Designing a minibinder against a tail fiber protein

The binding site on this tail fiber protein posed a problem of mixed chemistry. Its helices and loops presented nonpolar side chains among charged groups and exposed backbone, so a binder had to cover the greasy surfaces while supplying partners for any polar groups it shielded from water.

Target sequence: MSTQTLRVALPSEIIYVSGTVNGKAYTWTLVDGSWQAIVDRAADDTYAVALTAVNALGTSTNYTLTLYYGMLNLITDRTQADVDRVRQLAQKGFGNMTADEKAEWLNGLKGAYNASDLNRVGAAVAYVAGRLTGYGYVVSVSLRQDWQVTDIPTQESMTAYLADVAALRAALTVAAGTPEVPEDMEQLTWQEANNIEQILLDVDTLVTNMAAAWFYSGDLYAGEV

Starting binder, 85 residues: MRKVIELPVLDKEIDLSTQEGIKEAYKEVLREFFRREGLKPKEVAYLQIGYNRLYVEAIFDDGSERRYFVTISESKRSVTVEELE

A model of the two together, with the target as the first chain:
Amino acid sequence: MSTQTLRVALPSEIIYVSGTVNGKAYTWTLVDGSWQAIVDRAADDTYAVALTAVNALGTSTNYTLTLYYGMLNLITDRTQADVDRVRQLAQKGFGNMTADEKAEWLNGLKGAYNASDLNRVGAAVAYVAGRLTGYGYVVSVSLRQDWQVTDIPTQESMTAYLADVAALRAALTVAAGTPEVPEDMEQLTWQEANNIEQILLDVDTLVTNMAAAWFYSGDLYAGEV
Amino acid sequence: MRKVIELPVLDKEIDLSTQEGIKEAYKEVLREFFRREGLKPKEVAYLQIGYNRLYVEAIFDDGSERRYFVTISESKRSVTVEELE
Repeated sequence: MSTQTLRVALPSEIIYVSGTVNGKAYTWTLVDGSWQAIVDRAADDTYAVALTAVNALGTSTNYTLTLYYGMLNLITDRTQADVDRVRQLAQKGFGNMTADEKAEWLNGLKGAYNASDLNRVGAAVAYVAGRLTGYGYVVSVSLRQDWQVTDIPTQESMTAYLADVAALRAALTVAAGTPEVPEDMEQLTWQEANNIEQILLDVDTLVTNMAAAWFYSGDLYAGEV
Repeated sequence: MRKVIELPVLDKEIDLSTQEGIKEAYKEVLREFFRREGLKPKEVAYLQIGYNRLYVEAIFDDGSERRYFVTISESKRSVTVEELE
């Protein structure tokens, strides 16, 4: 049984909050300048929040918002050893592999760039773009999420792939430590593969931090753009 | 061993802008590579292991096996064939 802590920033004059999350009532408390509830974790990490916030004069205001708390399962920790493992197994030859080694190979080696890696990034791009759009940013992304192991990407499709990552990176002011988008996918290194996913993680973190700051201020989110 | 085969030297027009054309490039390069090396494999199997790279096994009539990484560069219009130990 798992839970998620939701945080909502409301105007400072609010002294009482009641409401529902995904149709279920929860207790809201003021903690460190934000109103919080500990709710059942939603399977899709999406929370439809409906609040009634009351000030000291008894005036109530209703807030309806959708919060996203999805965890991206991005891979940012590939190493040279992962790449060496690909070569090691290839040198052994598929027919000489054990059953476990064959399963490892067919499920997609971490040191290779598999269809599953393309799909994970595509899903993350769509997710982060959706969050940005929900906060009023204009982003346009086109990444597919249905790559098959038998598909062979074209240069045009990989240019579009990197362009979407670049668009998300450019949508916010990223930290100096956020990596640059690789120039192209040809001879992609393990470092560049990590960098692609690190960019998405960094942007997603910024969206989360920005949302928290908007909720703390209360003056930008409650009907303002 | 590592050999680079440039697509313009092949006697066939190959369109790298499509998935079908890229598959054709791999096929024609492997055909030319085996011709140049004097090899006549009985069976060739492959698995894609990256955006632009195949793992290839060639099996010969005597039961021997050779293994390769085959990497395409669309920008350079060339394919690199690396034989594995």

All structures and outcomes described here were computed, and none was measured experimentally.

In the starting model, the binder's first helix lay against target Ile152, its sheet faced target Arg87, Ala90 and Trp105, and its loops reached target Pro153, Met185 and Glu186. Each candidate was made from the best design so far and compared with it, and replacements were carried forward only when the candidate improved on it.

The first candidate carried E57L, in the third strand, where the glutamate had hydrogen-bonded to the backbone of target Phe94. The mutant was predicted to bind less avidly than the starting design. Leucine made no lasting contact, and binder Arg67 left target Gly93. Hydrogen bonds gained elsewhere apparently did not make up for the one leucine could not form.

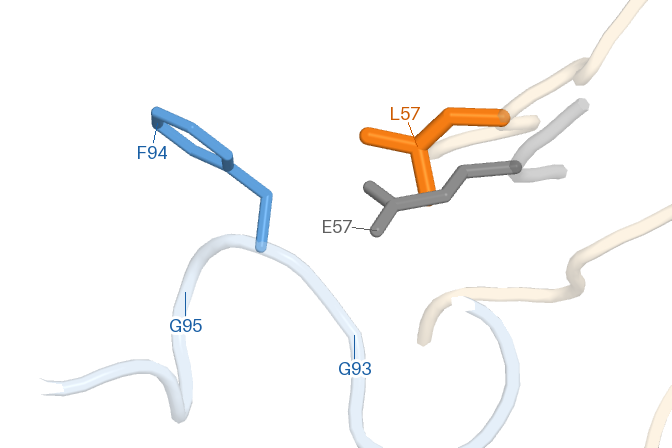
E57L near target Gly93, Phe94 and Gly95, with the old side chain gray, the new one orange and target residues blue. Only one of the repeated predictions is pictured each time, with dashes for its possible hydrogen bonds; the text goes by what most predictions agree on, which may be fewer bonds.

S17L replaced a loop serine that only grazed target Thr154. It appeared detrimental to predicted binding. Leucine grazed the same residue, so the contacts did not explain the result.

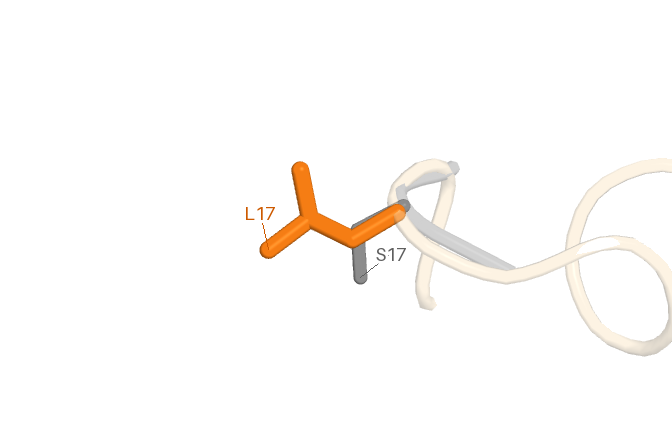
S17L, with no target residue near enough to be drawn.

Y51P/Y55P/K76F replaced two tyrosines and a loop lysine that had no regular partner. Binder Tyr51, in a loop, had rested against target Pro153, Met158, Met185 and Glu186, and Tyr55, in the third strand, against target Ala90 and Trp105. Per the model, the combination probably impaired recognition severely, and no reliable complex emerged. Proline may have both removed aromatic packing and distorted the backbone.

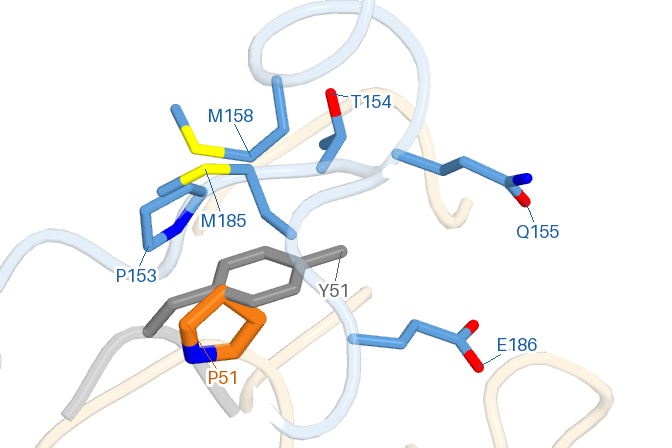
Y51P overlaid on the earlier design's pose, near target Pro153, Met158, Met185 and Glu186.

K23E/Y51G/F69Y changed binder Tyr51 again, along with helical Lys23, which touched target Ile152, and fourth-strand Phe69, which covered target Arg87 and Ala90. This mutant was expected to bind far less avidly. It could not be placed with confidence. Loss of the ring at position 51 was a plausible cause, though the three effects could not be separated.

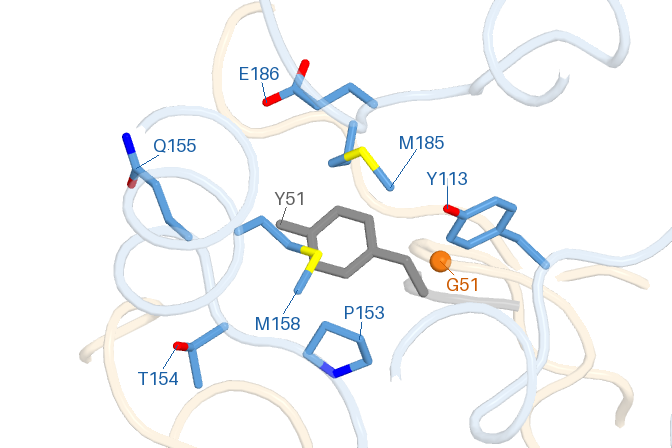
Y51G with target Tyr113, Pro153, Met158 and Met185.

F69V by itself removed the ring lying on target Arg87 and Ala90. It appeared highly detrimental to modelled binding, and the binder found no dependable position. Valine suits a strand but was probably too short to reach the target helix.

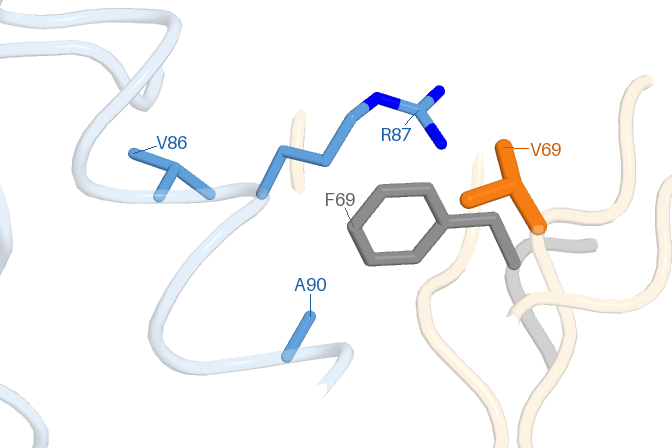
F69V facing target Val86, Arg87 and Ala90.

L47E put a charge in the second strand, where leucine had leaned on target Trp105. Per the model, it probably enhanced recognition. Glutamate kept the packing and added a hydrogen bond to the tryptophan, likely because its methylene groups could touch the ring while its carboxylate paired with the indole NH. This candidate became the best design so far.

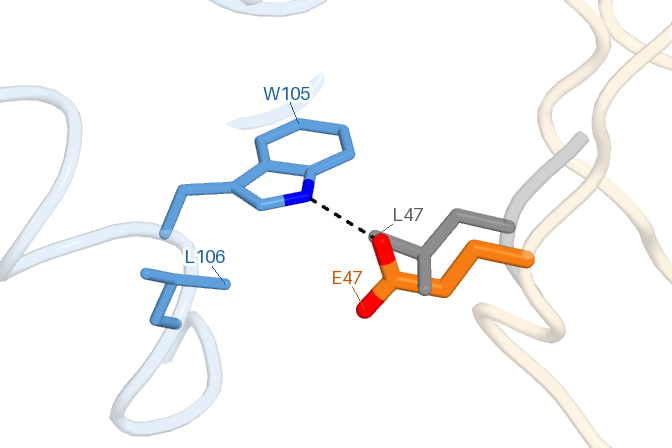
L47E beside target Trp105 and Leu106.

On that background, Q48N/Y55P/S73T altered three strand residues. Binder Gln48 now only brushed the target loop around Ile152, Tyr55 lay on target Ala90 and Trp105, and Ser73 hydrogen-bonded to target Glu186. The mutant was predicted to bind far less avidly. Asparagine merely skimmed target Val149, proline kept only the tryptophan contact, and threonine lost the serine's hydrogen bond. Although binder Ser75 picked up bonds to target Glu186, binder Ile49 lost a backbone bond to target Tyr113, perhaps because proline disturbed the sheet.

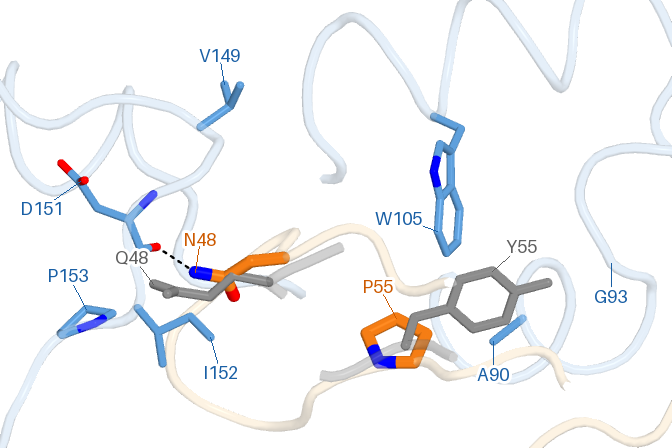
Q48N and Y55P with target Ala90, Trp105, Val149 and Ile152.

F69L exchanged the ring over target Arg87 and Ala90 for leucine. It appeared harmful to computed binding. Leucine scarcely reached either residue. The penalty was milder than valine's had been, suggesting that reach mattered here.

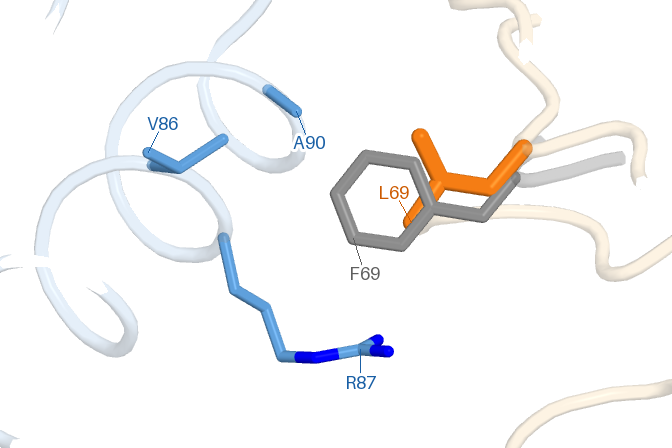
F69L facing target Val86, Arg87 and Ala90.

E74Q/S75G/V81I changed a loop and the fifth strand. Binder Glu74 had touched target Gln155 and bonded to its backbone, Ser75 only brushed target Glu186 in this design, and Val81 had no steady partner. Per the model, the set probably enhanced recognition greatly. The glutamine hydrogen-bonded to the backbones of target Pro153 and Gln155 and lay against Thr154 and Gln155, while the binder backbone at both 74 and 75 bonded to target Glu186. The isoleucine stayed out of the interface. Elsewhere, binder Gln48 gained a bond to the backbone of target Asp151, and binder Tyr51 took over from Ile49 in pairing with target Tyr113.

Removing a negative charge near target Glu186, together with glycine's flexibility, may have let the loop settle closer, but no replacement was tested alone. All three were carried forward with L47E.

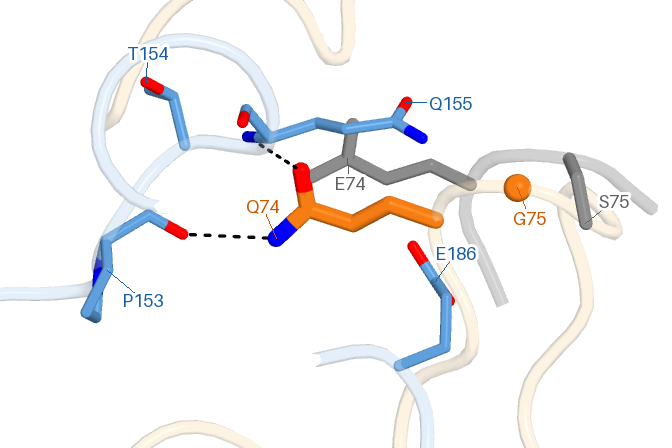
E74Q and S75G with target Pro153, Thr154, Gln155 and Glu186.

I22F/Y55F/F69Y replaced a helical isoleucine lying on target Ile152 and Thr154, and altered both rings flanking target Ala90. Binder Tyr55 by now also bonded to the backbone of target Phe94. The mutant was expected to bind less avidly than the best design so far. Binder Phe22 lost the threonine contact, Phe55 lacked the hydroxyl for its hydrogen bond, and Tyr69 traded packing against target Arg87 for a bond to its backbone. Any of these could have contributed.

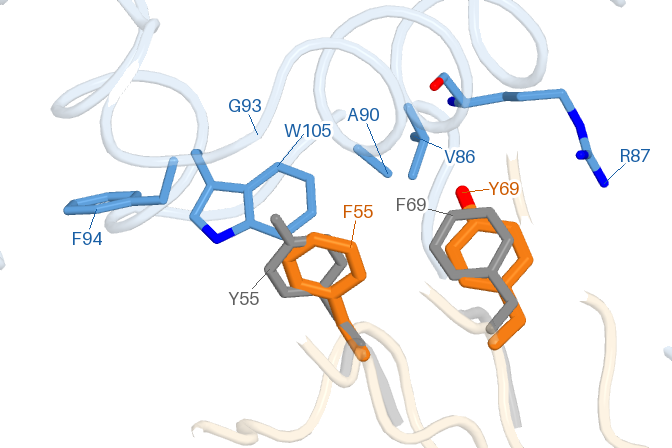
Y55F and F69Y among target Arg87, Ala90, Phe94 and Trp105.

In I49A/Y51E/E57M, the loop isoleucine had touched target Trp105 and the glutamate had bonded to the backbone of target Phe94. The tyrosine now nestled among target Tyr113, Pro153, Met185 and Leu188. The combination appeared strongly detrimental to predicted binding and gave no trustworthy complex. A carboxylate probably suited that largely nonpolar pocket poorly, and the other replacements may have added to the loss.

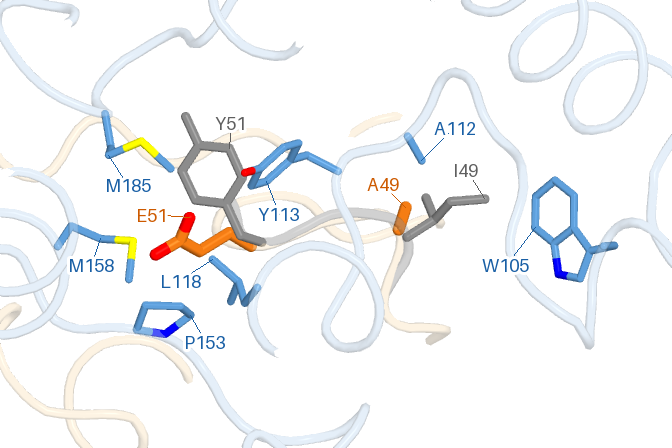
Y51E and I49A overlaid on the earlier pose, near target Trp105, Tyr113, Pro153 and Met185.

Y51E/Y55M/R67L replaced both of those tyrosines and fourth-strand Arg67, which touched target Gly93 and bonded to the backbones of target Ala90 and Gln91. Per the model, recognition was probably much impaired. No clear pose remained to inspect, but losing aromatic surface and hydrogen-bond donors together was a likely cause.

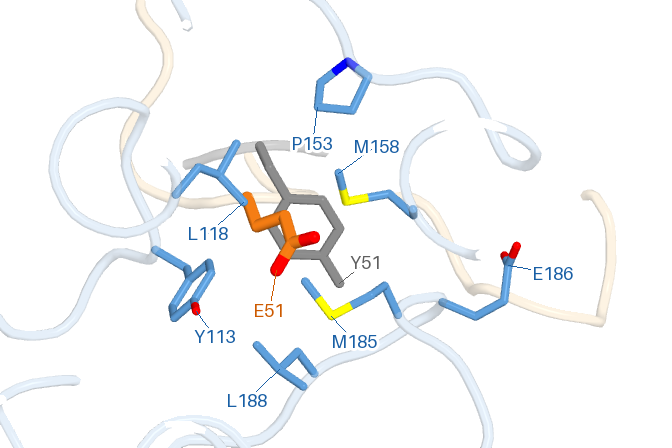
Y51E overlaid on the earlier pose, near target Tyr113, Met185, Glu186 and Leu188.

S17L/K23A/Y51K changed the serine near target Thr154, the lysine on target Ile152 and the pocket tyrosine. The mutant was predicted to bind far less avidly, and its placement was uncertain. Every candidate lacking binder Tyr51 had fared badly, which suggested a need for that residue, although other replacements always accompanied its loss.

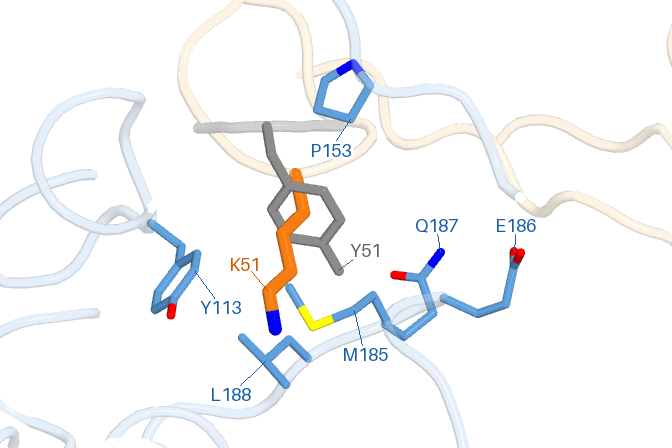
Y51K overlaid on the earlier pose, near target Tyr113, Pro153, Met185 and Leu188.

L84R replaced a leucine near the binder's C terminus that rested on target Ala90 and Gln91. It appeared very damaging to modelled binding, leaving no convincing pose. Arginine may have sacrificed nonpolar packing while bringing a like charge toward target Arg87.

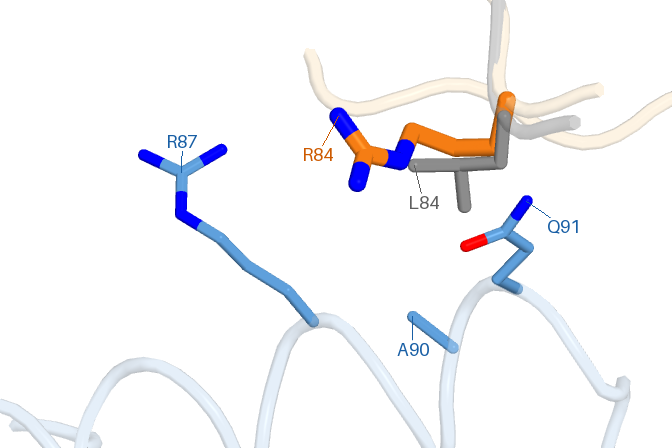
L84R beside target Arg87, Ala90 and Gln91.

Y55L/F69Y/Q74F altered the two rings at target Ala90 and the glutamine bonded to target Pro153 and Gln155. Per the model, it probably impaired recognition greatly. The complex was poorly defined, possibly because leucine and phenylalanine could not supply the side-chain hydrogen bonds made at positions 55 and 74.

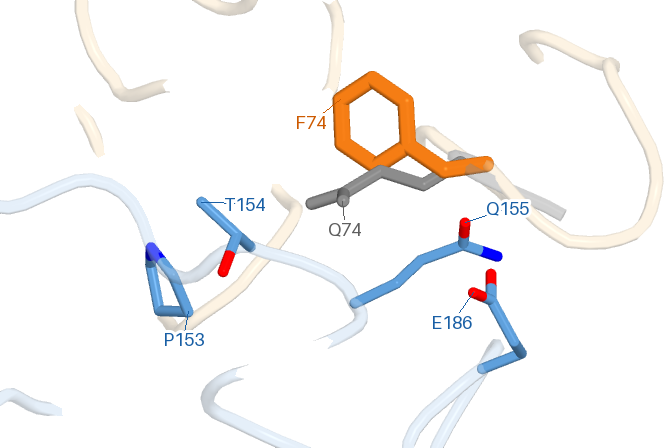
Q74F with target Pro153, Thr154, Gln155 and Glu186.

F69L/Q74E/L84R replaced two residues covering target Ala90 and returned that same glutamine to glutamate. The mutant was expected to bind far less avidly and could not be positioned reliably. Since F69L and L84R had each been unfavorable alone, the result said little about Q74E.

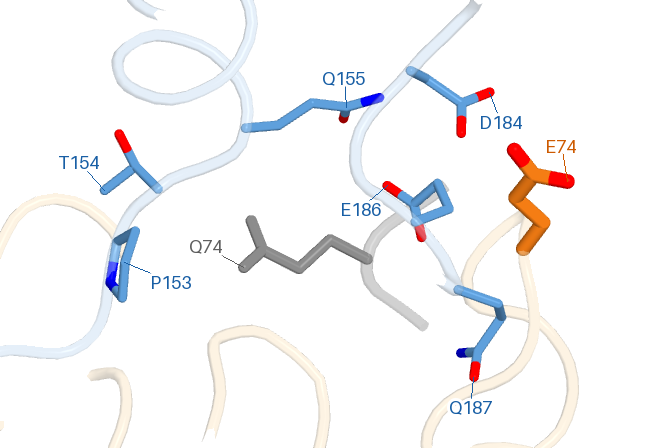
Q74E overlaid on the earlier pose, near target Pro153, Gln155, Asp184 and Glu186.

In Q19M/I49Q/E82W, the helical glutamine had touched target Asp151 and Ile152 and bonded to the latter's backbone. The isoleucine had lain on target Trp105, and the fifth-strand glutamate had formed a salt bridge with target Arg87. The set appeared severely detrimental to computed binding. No credible pose was found, perhaps because three separate contacts were disrupted at once.

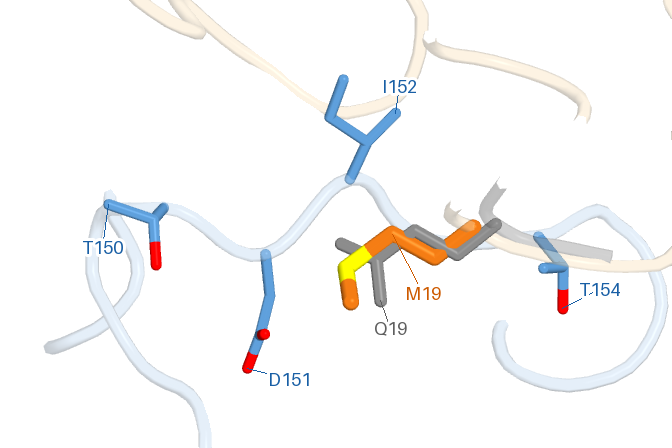
Q19M near target Thr150, Asp151, Ile152 and Thr154.

L84Y put a ring in place of the leucine on target Ala90 and Gln91. Per the model, it probably impaired recognition. Tyrosine touched target Arg87 and Gln91 and hydrogen-bonded to the arginine, but left Ala90. Binder Arg53 also came near the like-charged target Arg87, and binder Gly75 lost its bond to target Glu186. Taken with L84R, this suggested that a compact nonpolar side chain fitted better.

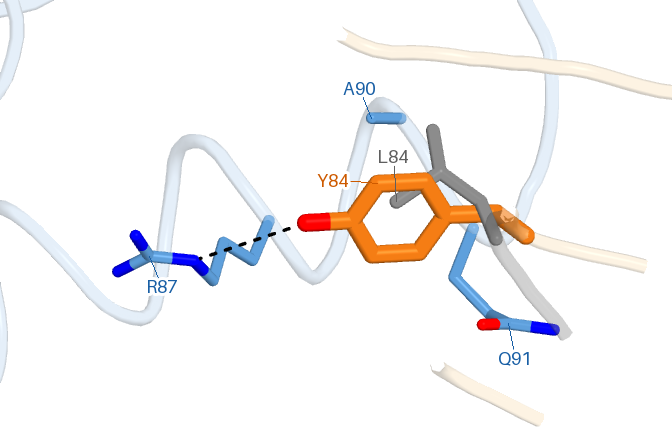
L84Y beside target Arg87, Ala90 and Gln91.

The best design overall carried L47E/E74Q/S75G/V81I. It was predicted to bind far better than the starting design, and its interface was modelled with confidence.

Final sequence: MRKVIELPVLDKEIDLSTQEGIKEAYKEVLREFFRREGLKPKEVAYEQIGYNRLYVEAIFDDGSERRYFVTISQGKRSVTIEELE

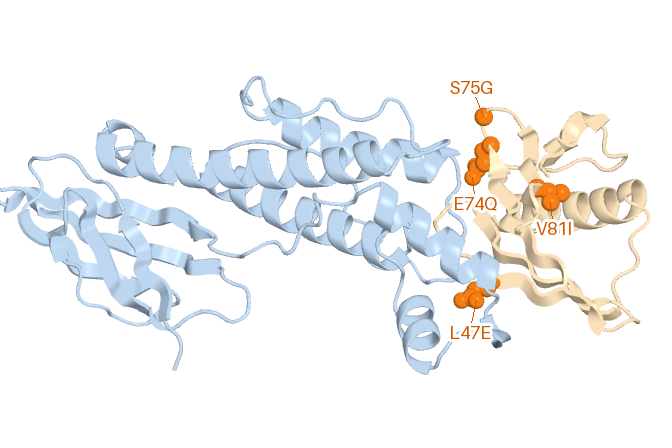
The final complex, with the target pale blue, the binder pale orange and side chains that differ from the start as orange spheres.

For this target, the predictions favored nonpolar packing bordered by hydrogen bonds, many of them to the target's backbone. The binder's packing came from tyrosine at 51 in the pocket by target Met185, tyrosine at 55 and isoleucine at 49 on target Trp105, phenylalanine at 69 and leucine at 84 over target Ala90, and helix positions 19, 22, 23 and 26 around target Ile152. The favored polar residues were glutamate at 47 for target Trp105, glutamate at 57 for the backbone of target Phe94, and an uncharged glutamine and glycine at 74 and 75 beside target Glu186. Binder Arg67 and Glu82 added backbone bonds and a salt bridge along the target helix. The predictions disfavored smaller side chains at 69, arginine or tyrosine at 84, leucine at 17 or 57, and every tested combination that removed the tyrosine at 51 or 55.